A tyrosine on one of the target's helices sits in the middle of this binding site, between a strand available for backbone pairing and a largely nonpolar helical surface. The target is an alpha/beta fold hydrolase from the Rhizobium/Agrobacterium group, possibly a single domain of it, and the binder is an 82-residue minibinder. All structures and binding effects here are predicted by computer, not measured in a laboratory.

Target sequence: MRPAQRKTPIRQIVYVAALQPDKGESLAEISSRFPMGIDSKILDDKRFVPNPASYHEMIGAYLPRDVTDFMAASAKPMRVDTFQMRFQNAAWHDKPSFGIVTTEDKVLSPDFLRWMYQRTDTRVTEVKSSHMVYMSHPQETADVILEAVSSVQ

Starting binder: SAEREAVRRVLDRRQIYEQNLTAPGAASFVVVIPEEDVDVTRDEVVAALIRIGKHYIKHQDEEDPDKVLEEVDEDAVLADID

Each variant makes swaps in the binder and is compared with the baseline, the best design up to that point.

What does V38A do to a loop valine that rests against target Val149?

Result: Predicted binding is reduced. Alanine only grazes Val149, probably because it is too short to cover that nonpolar spot. Binder Pro24 also loses target Pro77.

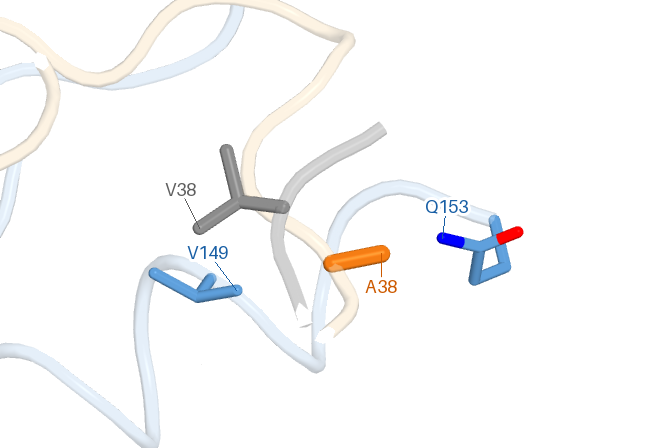
V38A beside target Val149 and Gln153, with the old side chain gray, the new one orange and target residues blue. The close-ups each come from a single predicted structure, whose polar contacts are dashed; a bond that most other predictions lack is treated as absent in the text.

How do S28Y, D66M and V77M fare together? Strand residue Ser28 hydrogen-bonds to the backbone of target Ala17 and touches Ala18, loop residue Asp66 forms a salt bridge with target Arg79 near the like-charged Asp81, and helix residue Val77 meets target Ala91.

Result: Predicted binding is unchanged. In a shifted pose, the tyrosine reaches target Leu19 and Phe87, but neither methionine finds a lasting partner, and binder Gln19 loses its contacts. Gains and losses may cancel.

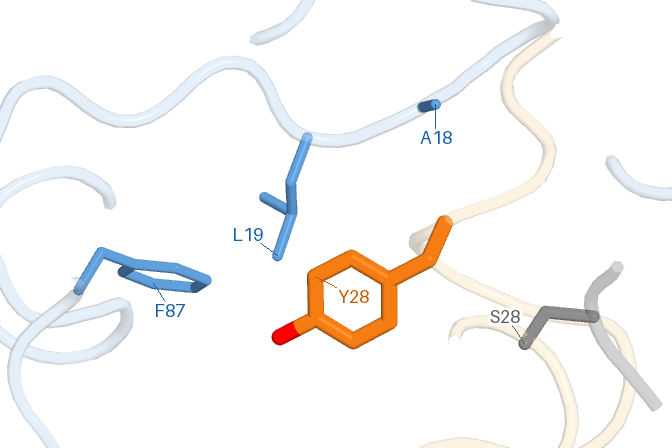
S28Y with target Ala18, Leu19 and Phe87, the old binder overlaid on the new pose.

What follows from F29D, G53E and L69A? Strand residue Phe29 pairs its backbone with target Val16 and lies against Val16 and the central tyrosine, Tyr134. Helix residue Gly53 skims target Tyr134 and Met135, and loop residue Leu69 skims target Phe87.

Result: The variant ranks far worse, and no reliable complex emerges. Placing carboxylates against nonpolar surface is a likely cause, though no single swap can be blamed.

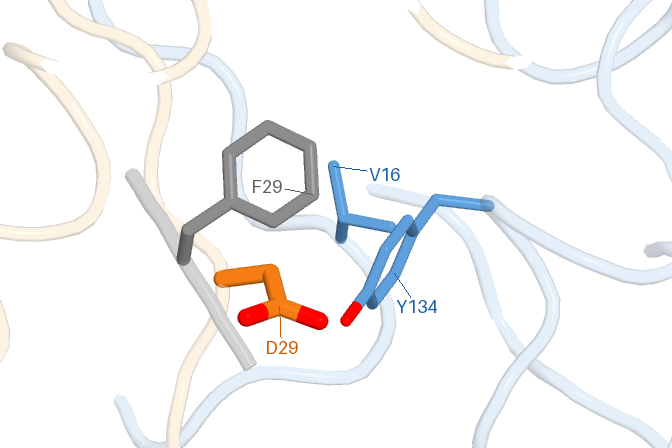
F29D with target Val16 and Tyr134.

What about A26L, V45F and L49E? Loop residue Ala26 contacts target Ile59 and Val107, and its backbone hydrogen-bonds to target His131. On the binder's second helix, Val45 and Leu49 share target Ala142 and Ile145, the valine also reaching Leu146 and the leucine Pro138 and Thr141.

Result: Computed binding goes down sharply, and the binder cannot be placed with confidence. Crowding by the larger side chains or burial of the glutamate could be responsible.

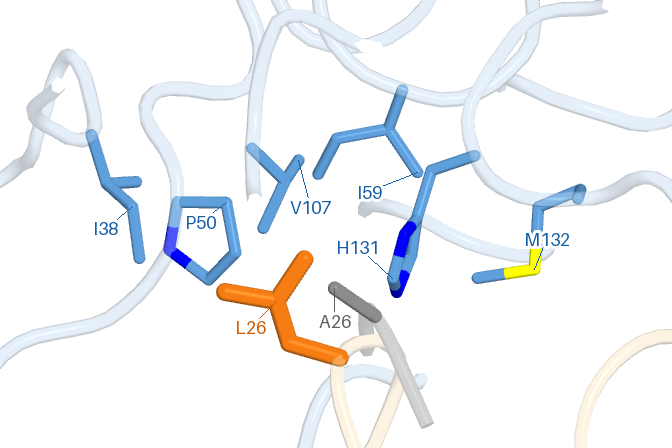
A26L among target residues including Ile59, Val107 and His131.

Does D80A matter, given that this third-helix aspartate brushes target Gln88?

Result: The variant ranks about level with the baseline. Alanine has no persistent contact, suggesting that the aspartate contributes little.

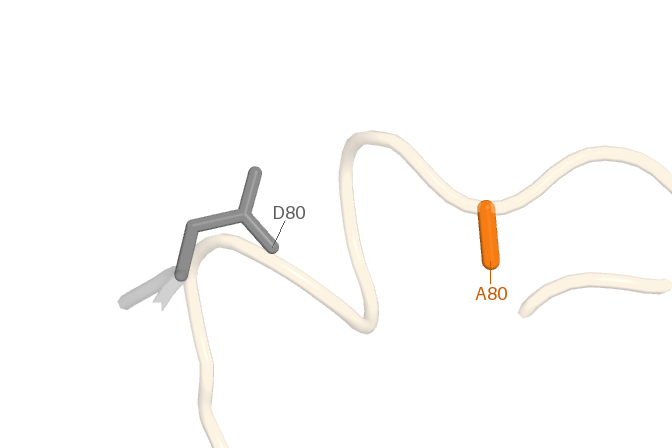
D80A, with no target residue near enough to draw.

What happens with I81M, next along that helix, where isoleucine has no regular target partner?

Result: Computed binding holds steady. Methionine finds no partner either, and binder Pro24 loses target Pro77 at no evident cost.

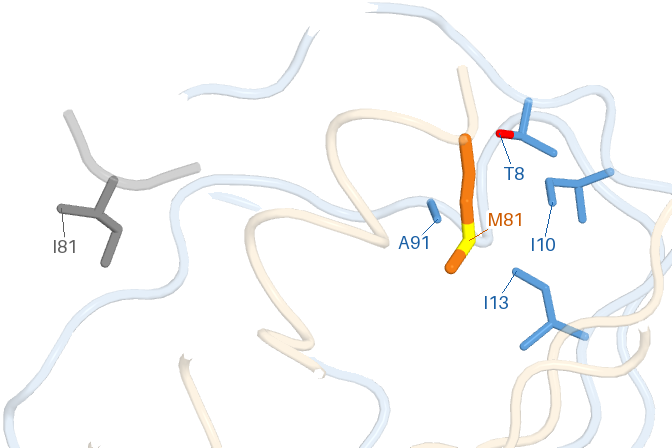
I81M with target Thr8, Ile10, Ile13 and Ala91.

How does D80Y fare, putting an aromatic ring in place of the aspartate near target Gln88?

Result: Predicted binding is unchanged. The ring does not settle on the target. As the pose shifts, binder Gln60 gains target Ser74, while binder Pro24 loses target Phe48 and Val49. Position 80 appears peripheral.

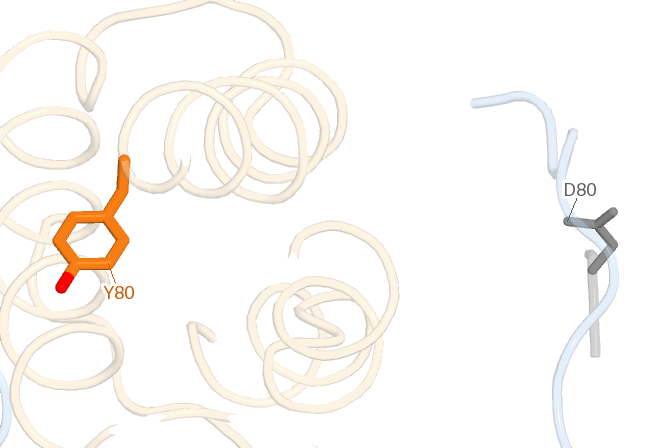
D80Y, with no target residue within drawing range.

What does V31I do in the binder's second strand, where valine pairs its backbone with target Val14 and touches both Val14 and Ile145?

Result: The ranking stays about the same. Isoleucine keeps the backbone bond and Ile145 but gives up the packing against Val14. Both side chains are beta-branched, which probably suits the strand equally well.

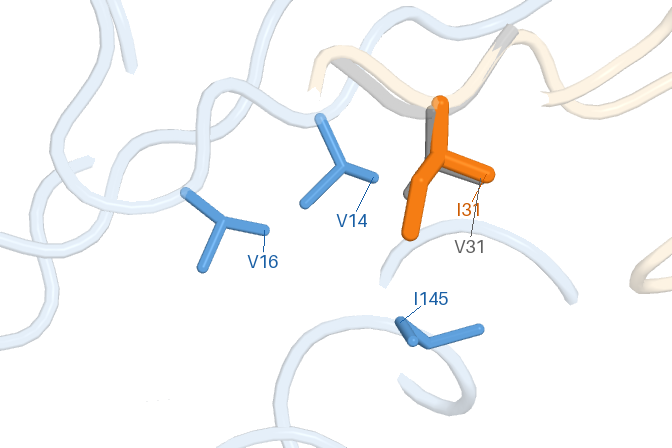
V31I with target Val14, Val16 and Ile145.

What is the effect of L69Y on the loop leucine that lightly contacts target Phe87?

Result: Computed binding is essentially unaffected. Tyrosine makes no lasting contact, so a nearby aromatic ring seems insufficient to draw it in.

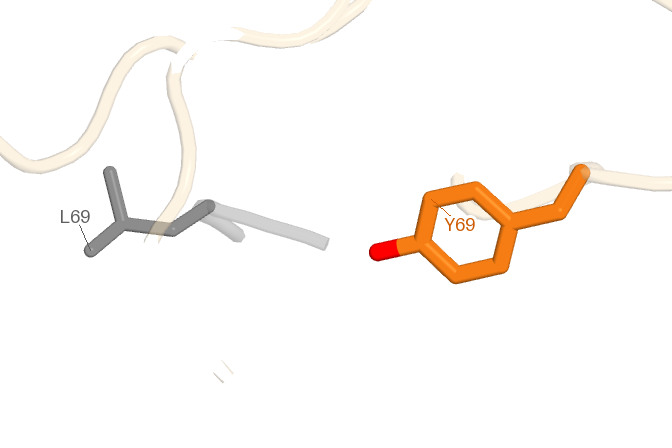
L69Y, with no target residue close enough to show.

How do R42L, I57E and Q60D compare with the baseline? On the second helix, Arg42 forms a salt bridge with target Asp143 and lies along Gln139 and Leu146, while Ile57 nestles among target Val67, Phe70, Met71 and Met135. Loop residue Gln60 grazes target Met71 and Ser74 through Lys76.

Result: The modelled interface deteriorates greatly. Leucine touches target Ala142, Asp143 and Leu146 but cannot form the salt bridge, glutamate keeps only Val67, and aspartate has no stable partner. The lost charge pair and lost hydrophobic packing are both plausible causes.

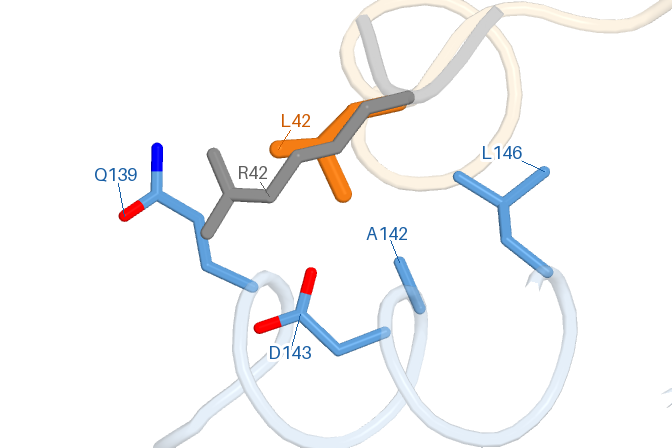
R42L with target Gln139, Ala142, Asp143 and Leu146.

What comes of the loop swaps A23W, V40Q and D73V? Ala23 is in faint contact with target Ile38 and Met78, as is Val40 with target Leu146, while binder Asp73 has no consistent partner.

Result: The combination is predicted to weaken binding. Tryptophan lies against target Ile38 and Pro50, and the other swaps add no contacts. The pose shifts and some contacts form elsewhere, but binder Leu21 and Thr22 lose target Phe87 and Leu108, respectively. The bulky ring may displace its own loop.

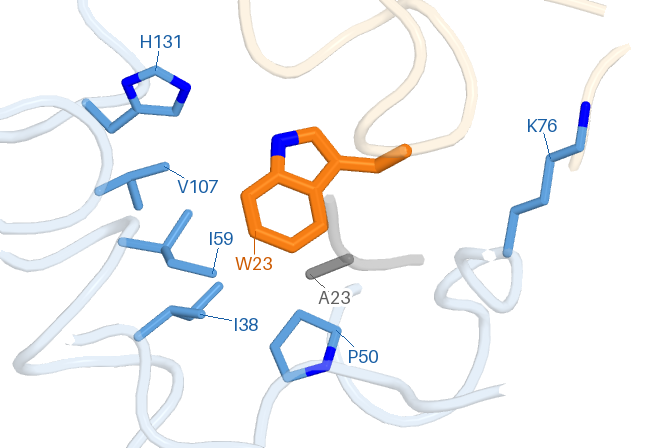
A23W among target residues including Ile38, Pro50 and Ile59.

What about F29L, E63P and V68E? Phe29 is the strand residue against target Val16 and Tyr134. In a binder loop, Glu63 just reaches target Lys76, and Val68 has no regular contact.

Result: Predicted binding is improved, and this variant replaces the starting design as the baseline. Leucine retains the backbone pairing and both packing partners, while neither loop swap engages the target steadily. The contacts do not explain the gain. Leucine might fit more easily, or proline might stiffen the loop.

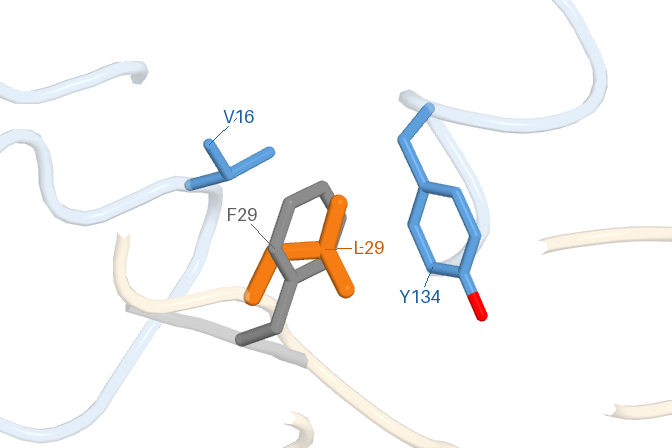
F29L with target Val16 and Tyr134.

What does removing negative charges through D37A, E74A and D75Q do? Loop residue Asp37 skims target Gln153. On the binder's third helix, Glu74 has no settled partner and Asp75 skims target Asn89.

Result: Computed binding stays level, so the swaps are not kept. Glutamine meets target Phe87, neither alanine engages, and binder Val38 loses target Val149, perhaps an even trade.

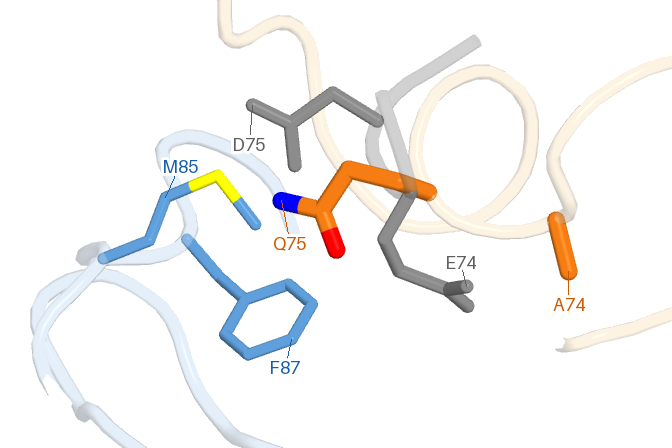
D75Q and E74A with target Met85 and Phe87.

What happens with R14L, at a loop arginine that makes no sustained contact with the target?

Result: Computed binding goes up markedly, and the swap joins the baseline. Leucine only brushes target Ile145 and Val149. Binder Ile33, Glu62 and Pro63 gain target Ala148, Pro77 and Met78, respectively, while binder Leu21 loses target Phe87 and binder Ala26 loses target Val107 and His131. Such light contact hardly explains so large an effect. Removing a charge beside the nonpolar helix face may let neighboring residues settle.

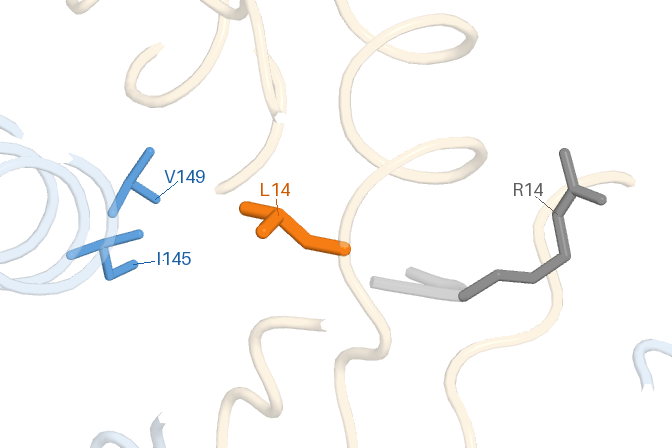
R14L with target Ile145 and Val149, the old binder overlaid on the new pose.

How do the loop swaps T22P, E35Q and E36D fare? Thr22 touches target Leu19 and Leu108, Glu35 pairs its backbone with target Pro9 and lies against Pro9 and Arg11, and Glu36 meets target Thr8.

Result: The variant ranks about the same, and the baseline stands. Proline adds target Leu27 and Val107, glutamine preserves the existing contacts, and aspartate adds target Gln5. Binder Leu21 and Ala26 regain their lost partners, but binder Pro24 and Glu68 lose their baseline contacts with target Ile38 and Gln88, respectively, possibly offsetting the gains.

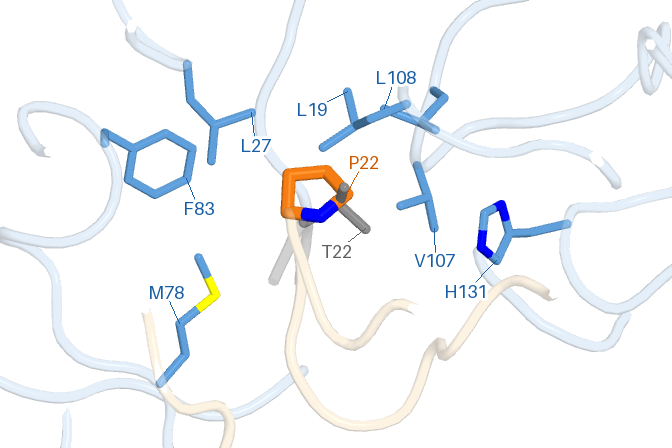
T22P among target residues including Leu19, Leu27, Val107 and Leu108.

What does L29R do to the strand leucine lying against target Val16 and Tyr134?

Result: Predicted binding is unchanged, and leucine stays. Arginine maintains the backbone pairing and packing, and adds a hydrogen bond to Tyr134. Its long hydrocarbon stem probably stands in for leucine while holding the charge clear, which the short aspartate tried earlier could not do.

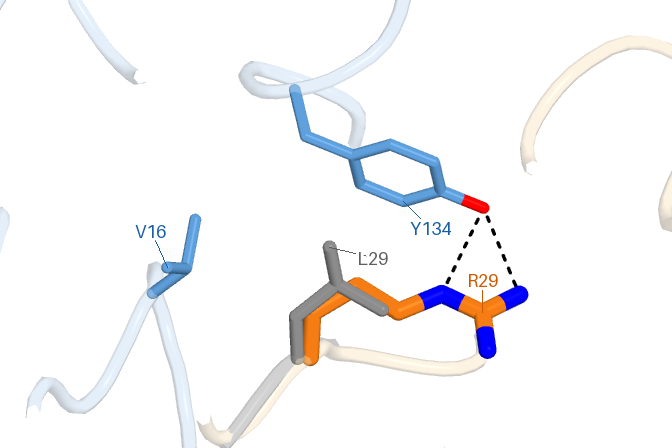
L29R with target Val16 and Tyr134.

The best design overall carries R14L, F29L, E63P and V68E. It ranks far better than the start, and its interface is predicted with confidence.

Final binder: SAEREAVRRVLDRLQIYEQNLTAPGAASLVVVIPEEDVDVTRDEVVAALIRIGKHYIKHQDEPDPDKELEEVDEDAVLADID

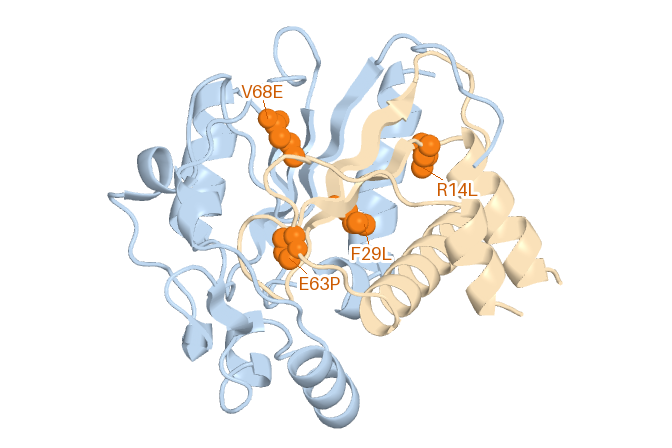
The final complex, with the target pale blue, the binder pale orange and side chains that differ from the start as orange spheres.

The predictions favor a binder whose residues 28 to 35 run alongside target Pro9 to Ala17, hydrogen-bonding to its backbone. Binder position 29 suits a side chain with enough hydrocarbon to cover target Val16 and Tyr134, such as leucine or arginine, and position 31 accepts valine or isoleucine. Against the target's helices, the favored binder has nonpolar Val45, Leu49 and Ile57, with Arg42 paired to target Asp143. Near target Val149, leucine is preferred to arginine at binder position 14, and valine to alanine at 38.

The predictions argue against acidic residues at binder positions 29, 49, 53 and 57, and against extra bulk at 23, 26 and 45, although each warning rests on combined swaps. The single swaps tried at peripheral positions 69, 80 and 81 make little difference to computed binding.